Designing a minibinder against ApaG

How can a small protein grip a surface made largely of β-strands? On the Co2+/Mg2+ efflux protein ApaG from Gammaproteobacteria, the site mixes exposed backbone, small serines and glycines, hydrophobic patches and charged side chains. A binder must cover the nonpolar parts while offering partners to the polar groups it takes away from water.

Target sequence: MQLSNLISVQVNSNFIEQREADNQTLYVFGYHITIVNNSNEPVQLLRRHWLITDSDGNQSEVEGEGVVGLQPTIEANGEFQYSSGSTFKTQVGTMQGKFMMVDATGQPFDVAIEPFLLADSTMIH

Starting binder: QPFRIHFDTKEELLEFIKKLALIEQELIKSAGGSKEAQEIIERLFDLRIQDALDFMEEHGVDEFPFD

Predicted structure:
């Protein structure tokens, strides 16, 4: 079984607020991510890659080093949690992507992040 | 109105975000299940988000930060 299959990513998201800026409305969301290392070796998160899609179908990509300024090492059978935020021009959107990690020997591997919904709970019928 | 910290540069904001993230990690390790720790973590997160939003508005809209 590949190491990437032993790293689980759980996301919980929430609507934070609607904000008016420069004659446009922005919708602010938070998301909390839990990364669980179910393997018997440490792994290190080095980079992130996001594909962001709003409800108008507009897409953007974000790639960068670490998360929240950190490149955490997640010990064998350990976990790492963090929260971040996003802004959308629409009331609903999605994020998906990957974490780019290295194993204990420095060998790179990717962990996929399945698409998750960003929406005001009042919008869910 | 809640207290907000003003940043002149993106580098200053990112360093502040990192400092808050380190504090949050320590709270999770030492007292992650307590109501007091969770309230502090929520306040630190809200501060970070609001300060980032204020910076974006002041300096023009850059997408910031999808961590």
């Amino acid at each position: 079984m590949q190491l990437s299959n032993l790293i689980s990513v759980q996301v919980n998201s929430n609507f934070i607020e609607q904000r008016e800026a420069d004659n446009q409305t922005l919708y602010v969301f938070g998301y909390h991510i839990t990364i669980v290392n179910n393997s018997n070796e440490p792994v290190q998160l080095l980079r992130r890659h996001w594909l962001i899609t709003d409800s108008d179908g507009n897409q953007s990509e974000v790639e960068g080093e670490g998360v929240v300024g950190l490149q955490p090492t997640i010990e064998a059978n350990g976990e790492f949690q963090y929260s971040s935020g996003s802004t959308f021009k629409t009331q609903v959107g999605t994020m998906q992507g990957k974490f780019m990690m290295v194993d204990a020997t420095g060998q790179p591997f990717d962990v996929a992040i399945e698409p998750f919904l960003l929406a005001d709970s009042t919008m869910i019928h | 109105q809640p207290f907000r910290i003003h940043f002149d540069t993106k580098e200053e904001l990112l360093e502040f975000i990192k400092k808050l993230a380190l504090i949050e990690q320590e709270l999770i390790k030492s007292a992650g299940g307590s109501k007091e720790a969770q309230e502090i973590i929520e306040r630190l997160f809200d501060l970070r988000i609001q300060d980032a939003l204020d910076f974006m508005e002041e300096h023009g809209v850059d997408e910031f930060p999808f961590d």

The binder has 67 residues and meets the target with two helices and a C-terminal tail. All structures and binding changes here come from a computer model that rates predicted interfaces, and none is measured. Substitutions are always in the binder, and each design is built on and compared with the current lead, initially the starting sequence.

Design 1. Gln25Glu, in helix 1, sends computed binding sharply down. Gln25 rests against target Phe80 and hydrogen-bonds to the backbone of target Gln81, whereas the variant has no reliable pose. Glutamate keeps the shape but adds charge and cannot donate a hydrogen bond, which may explain the loss.

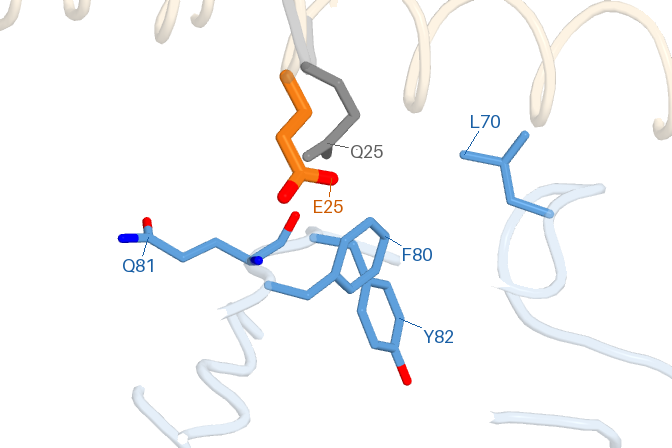
Gln25Glu overlaid on the earlier pose near target Phe80 and Gln81, with the old side chain gray, the new one orange and target residues blue. These views use one predicted model apiece and draw its polar contacts as dashes; the discussion ignores those that don't recur across predictions.

Design 2. Phe45Leu, Met56Ile and Phe66Glu together are far inferior by the score. In helix 2, Phe45 covers target Ile16, Ser83 and Ser84, and Met56 grazes target Thr87. Tail residue Phe66 packs against target Ile52, Val62, Ser86 and Met95. A carboxylate seems ill suited to that mostly nonpolar patch, but the model cannot place the variant with confidence.

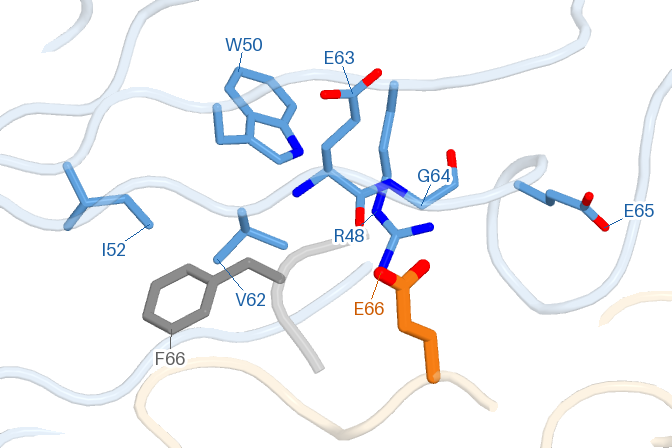
Phe66Glu overlaid on the earlier pose near target Trp50, Ile52 and Val62.

Design 3. With Phe45Leu alone, computed binding goes up. Leucine gives up target Ile16 but keeps Ser83 and Ser84. Binder Leu53 leaves target Val28, while binder Glu24 gains packing with target Tyr82 and hydrogen bonds to target Ser83. Perhaps the smaller side chain lets helix 1 settle against this strand. This becomes the current lead.

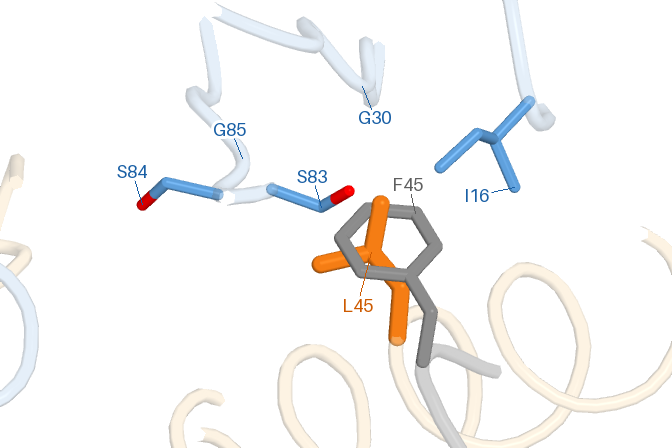
Phe45Leu with target Ile16, Ser83 and Ser84.

Design 4. Gln1Leu, Ser30Lys and Asp46Leu bring computed binding down steeply. Positions 1 and 30 have no lasting target contact before or after. In helix 2, Leu46 removes a negative charge near target Glu17 and packs against target Ile16, and the backbone of binder Asp67 gains a hydrogen bond to target Tyr31. These apparently helpful changes do not explain the result.

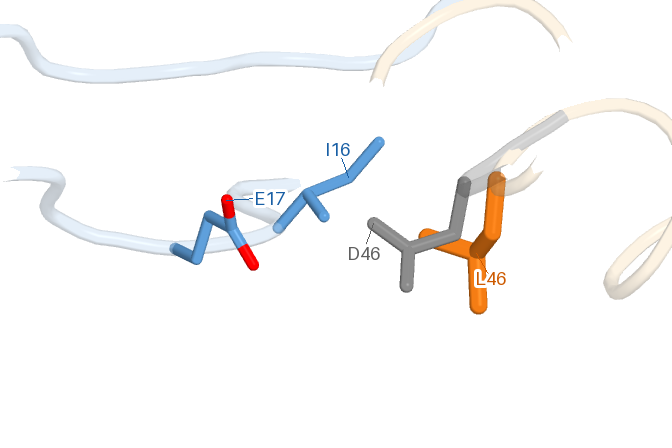
Asp46Leu beside target Ile16 and Glu17.

Design 5. The combination Gln25Asn, Ile49Gln and Leu53Tyr is much inferior by the score. In helix 2, Ile49 lies on target Val28 and Gly85, and Leu53 on target Arg19 and Thr87. The variant's placement is uncertain. Shorter reach at 25, polarity at 49 or bulk at 53 could each be responsible.

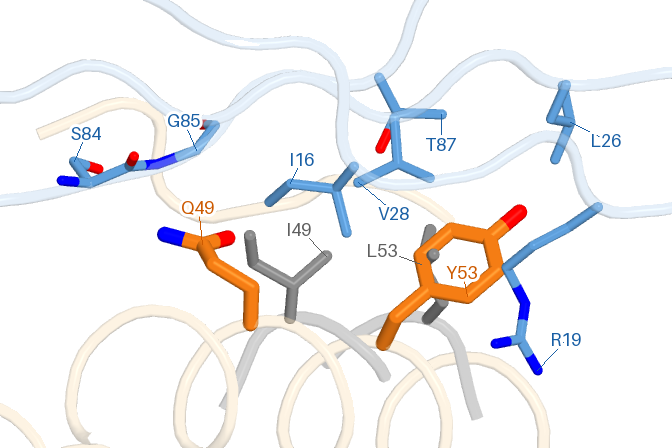
Leu53Tyr and Ile49Gln near target Arg19, Val28, Gly85 and Thr87.

Design 6. Computed binding goes far down with Ile49Arg, Asp54Ser and Glu57Arg. Asp54 and Glu57, on helix 2, both form salt bridges with target Arg19. Removing both acids and adding two arginines plausibly turns attraction into repulsion, although no dependable pose emerges to show it.

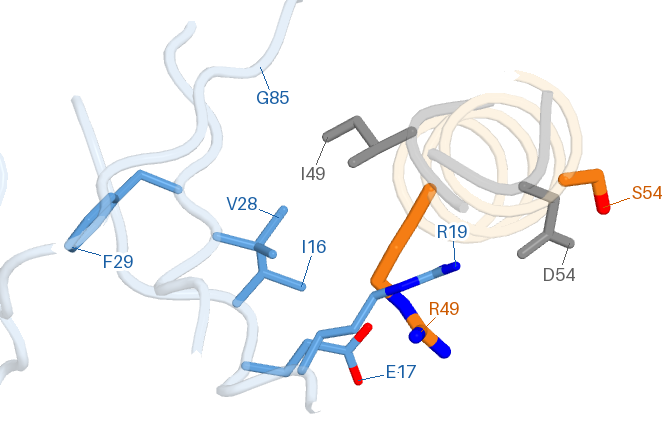
Ile49Arg and Asp54Ser overlaid on the earlier pose near target Arg19, Val28 and Gly85.

Design 7. Glu57Ile, Phe64Leu and Phe66Met prove greatly inferior by the score. Isoleucine cannot keep the salt bridge to target Arg19, and the tail loses two rings, including Phe64, which lies across target Gly85, Ser86 and Thr87. Flat rings often suit the open surface over a glycine, but the pose is too doubtful to assign blame.

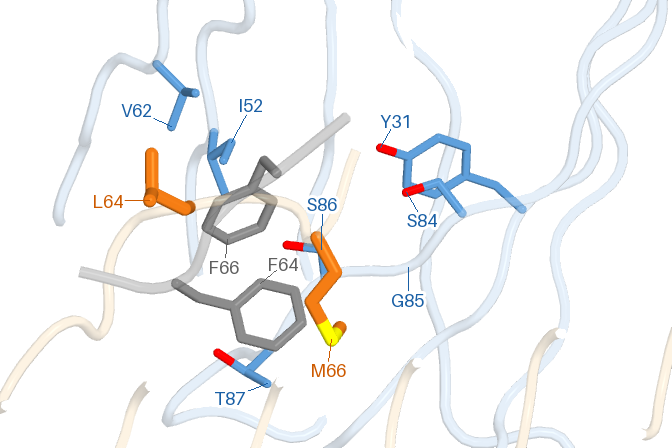
Phe66Met and Phe64Leu near target Ile52, Val62, Gly85 and Thr87.

Design 8. Arg4Val, Leu53Thr and Asp67Asn produce a large fall in computed binding. Valine removes a positive charge from the N-terminal loop near target Arg19, which ought to help. However, threonine offers less nonpolar surface than Leu53, and asparagine cannot make the salt bridge of Asp67 with target Arg48. No clear binding mode is found.

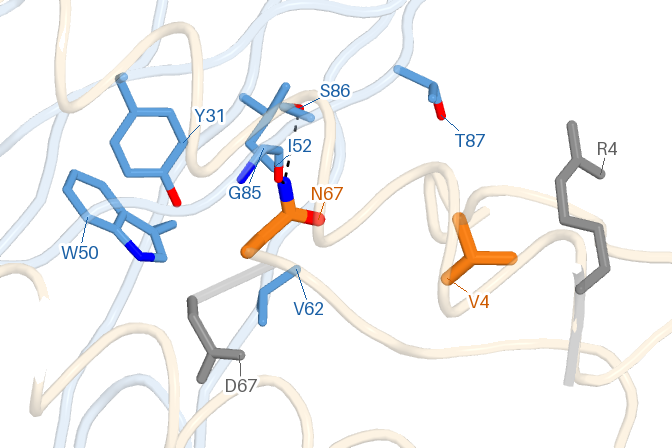
Asp67Asn and Arg4Val, with target Tyr31, Trp50, Ile52 and Val62 drawn.

Design 9. Ile17Val, Phe66Tyr and Asp67Ala are together superior by the score. In helix 1, Val17 keeps the contact with target Val68. The tail rearranges: Tyr66 leaves the target's Ile52 patch for Val68 and Ser84, making a backbone hydrogen bond to the latter, and Ala67 binds target Arg48 through its backbone. The salt bridge at 67 is thus dispensable here.

Binder Ala21, Leu53 and Asp62 also gain contacts with target Leu70, Val28 and Lys89 respectively, while binder Glu24 loses its recent ones. All three substitutions carry forward, with the credit undivided.

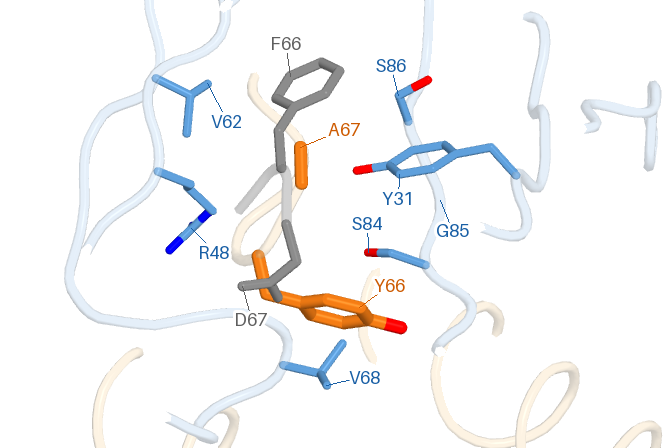
Phe66Tyr and Asp67Ala near target Arg48, Val68 and Ser84.

Design 10. With Gln25Arg, Ile49Val and Ala67Thr, computed binding goes down heavily. Arginine puts length and charge where Gln25 meets target Phe80 and Gln81, valine shortens a side chain now resting on target Ile16, and threonine adds a branch where the tail meets target Arg48. The model finds no convincing pose, and any of these could be the cause.

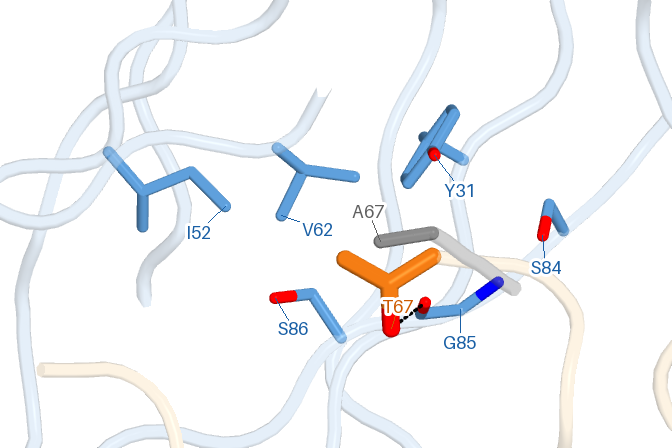
Ala67Thr near target Tyr31, Val62 and Ser84.

Design 11. Leu22Phe by itself is far inferior by the score. Leu22, in helix 1, packs against target Leu70, whereas phenylalanine keeps no stable contact and the binder shifts. The ring probably fits this spot poorly despite being hydrophobic.

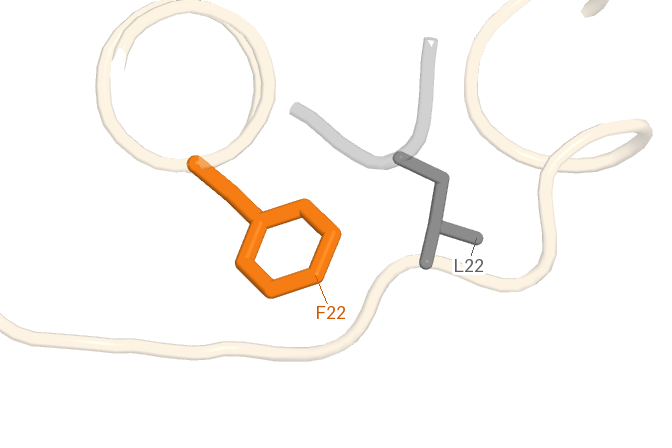
Leu22Phe, with the old binder overlaid on the new pose and no target residue close enough to draw.

Design 12. Leu45Phe, Tyr66Asn and Ala67Pro take computed binding up. The restored Phe45 again reaches target Ile16. Asn66 gives up target Val68, keeps the backbone bond to target Ser84 and adds a hydrogen bond to target Arg48. Pro67 retains its backbone bond to that arginine and packs against target Ile52 and Val62. The tail now appears to serve both the polar and the nonpolar groups, though no single change is isolated. This is the new current lead.

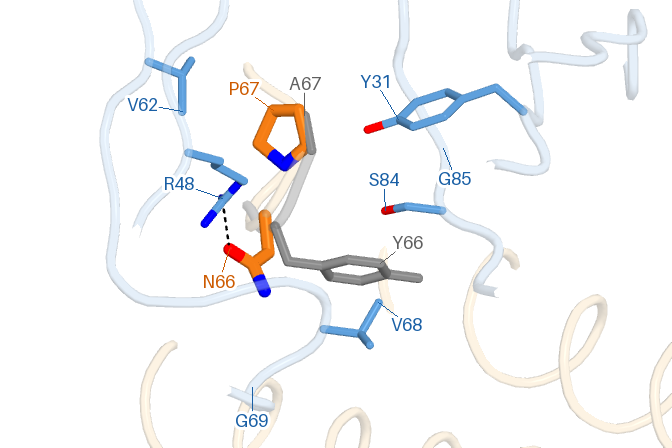
Ala67Pro and Tyr66Asn near target Arg48, Val62 and Ser84.

Design 13. Ile28Arg, Glu42His and Gln50Glu leave the binder much inferior by the score. Ile28 only brushes target Gln81, and Glu42 has no regular partner. Gln50, in helix 2, hydrogen-bonds to both target Glu17 and Arg19, a pairing that suits a neutral amide. Glutamate might repel Glu17, but there is no trustworthy pose to check.

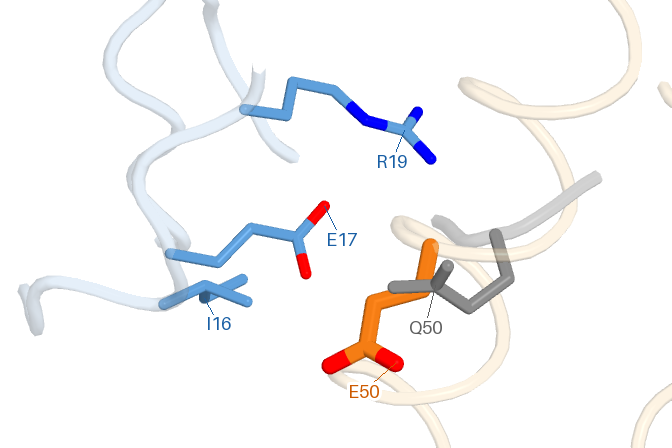
Gln50Glu beside target Glu17 and Arg19.

Design 14. Computed binding goes down substantially with Ile28Leu, Ile49Ala and Glu57Ser. Leu28 packs more fully against target Gln81, but Ala49 scarcely reaches target Ile16, and Ser57 trades a salt bridge to target Arg19 for a hydrogen bond. Binder Gln50 and Asp54 also lose their bonds to Arg19. New contacts with target Gln81, Glu17 and Gln24 apparently cannot compensate.

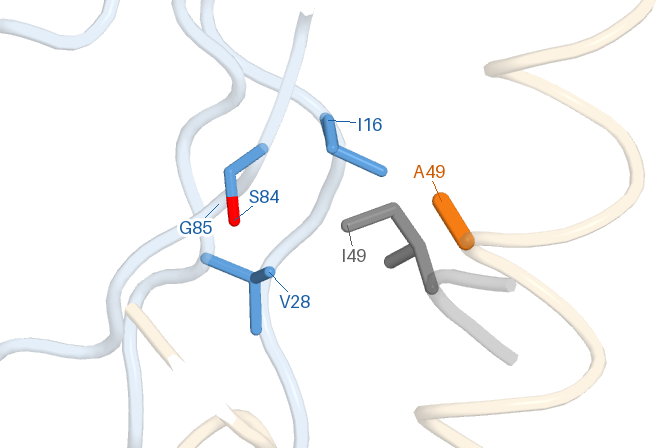
Ile49Ala near target Ile16 and Val28.

Design 15. Asp46Leu, now alone, is inferior by the score. Aspartate has no persistent target contact in the current lead, and leucine only skims target Ile16. The contacts give no clear reason, though leaving a hydrophobic group exposed may be costly.

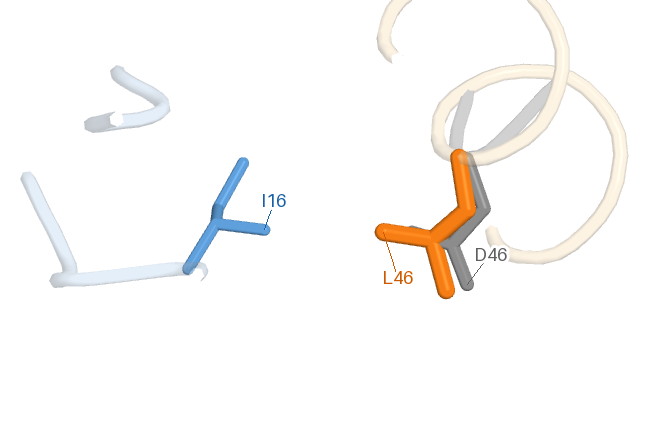
Asp46Leu beside target Ile16.

Design 16. Leu22Ala, Arg48Gly and Phe64Tyr drive computed binding far down. Alanine offers little to target Leu70, and tyrosine adds a hydroxyl to the ring lying over target Gly85 to Thr87. Glycine removes the side chain of binder Arg48, which hydrogen-bonds to the backbone of target Ser83, and may loosen helix 2. With the pose unresolved, these remain possibilities.

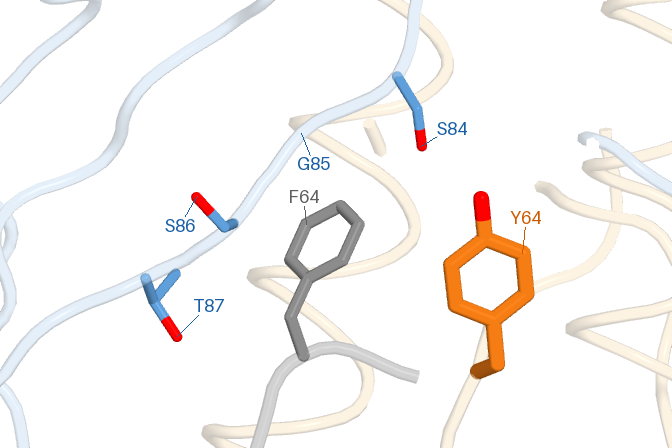
Phe64Tyr overlaid on the earlier pose near target Gly85, Ser86 and Thr87.

Design 17. For Leu22Glu, computed binding goes down. Glutamate still touches target Leu70, but a charged side chain is presumably a poorer partner for it. The smaller penalty than with phenylalanine suggests that shape matters here as well as polarity.

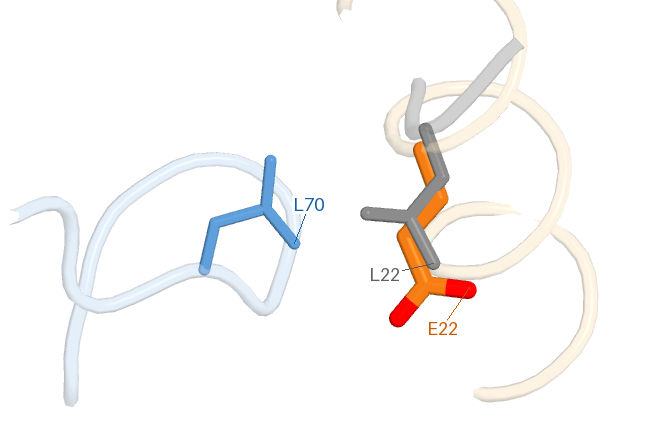
Leu22Glu against target Leu70.

Design 18. Ile28Leu, Phe45Leu and Phe64Tyr are far inferior by the score. Leu28 gains packing on target Gln81, Leu45 loses target Ile16, and Tyr64 keeps the contacts with target Gly85 to Thr87. These modest changes hardly explain so large a drop. Since Phe45Leu helps in design 3, either its effect depends on context or the other substitutions outweigh it.

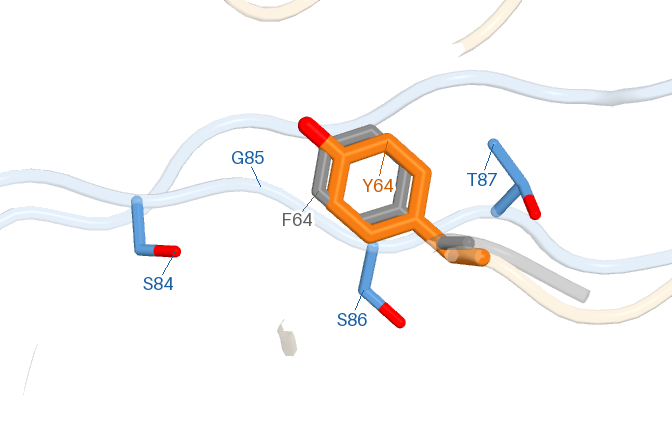
Phe64Tyr over target Gly85, Ser86 and Thr87.

The best overall is design 12, which is far superior to the start by the score and has a confidently predicted interface. Its net substitutions are Ile17Val, Phe66Asn and Asp67Pro.

Final binder: QPFRIHFDTKEELLEFVKKLALIEQELIKSAGGSKEAQEIIERLFDLRIQDALDFMEEHGVDEFPNP

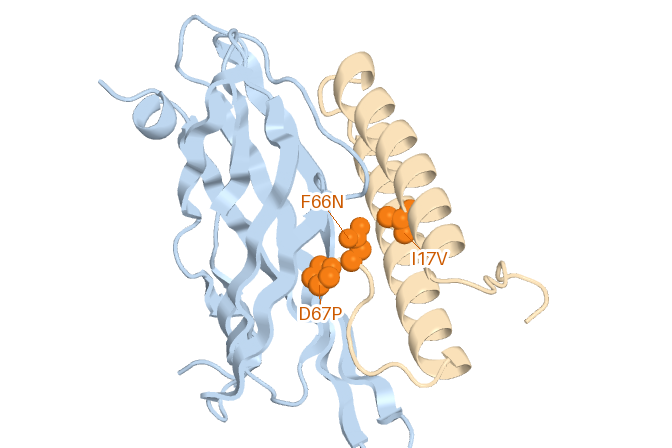
The final complex, with the target pale blue, the binder pale orange and side chains that differ from the start as orange spheres.

What does ApaG want from a binder? In helix 1, the predictions favor leucine at 22 against target Leu70 and a neutral glutamine at 25 against target Phe80 and Gln81, both supported by single substitutions. Binder Lys18 and Ala21 add packing on the target's Val68 to Leu70 loop.

Elsewhere the evidence comes mostly from combined changes. In helix 2, the predictions favor hydrophobic residues at 45, 49 and 53 over the target strands, arginine at 48 for the backbone of target Ser83, an amide at 50 between target Glu17 and Arg19, and acids at 54 and 57 for that arginine. In the tail, they favor Asp62 beside target Lys89, Phe64 over target Gly85 to Thr87, and Asn66 with Pro67 to engage target Arg48, Ile52 and Val62.

They disfavor a ring or an acid at 22, an acid at 25, leucine at 46, and combinations that strip target Arg19 of its acidic partners.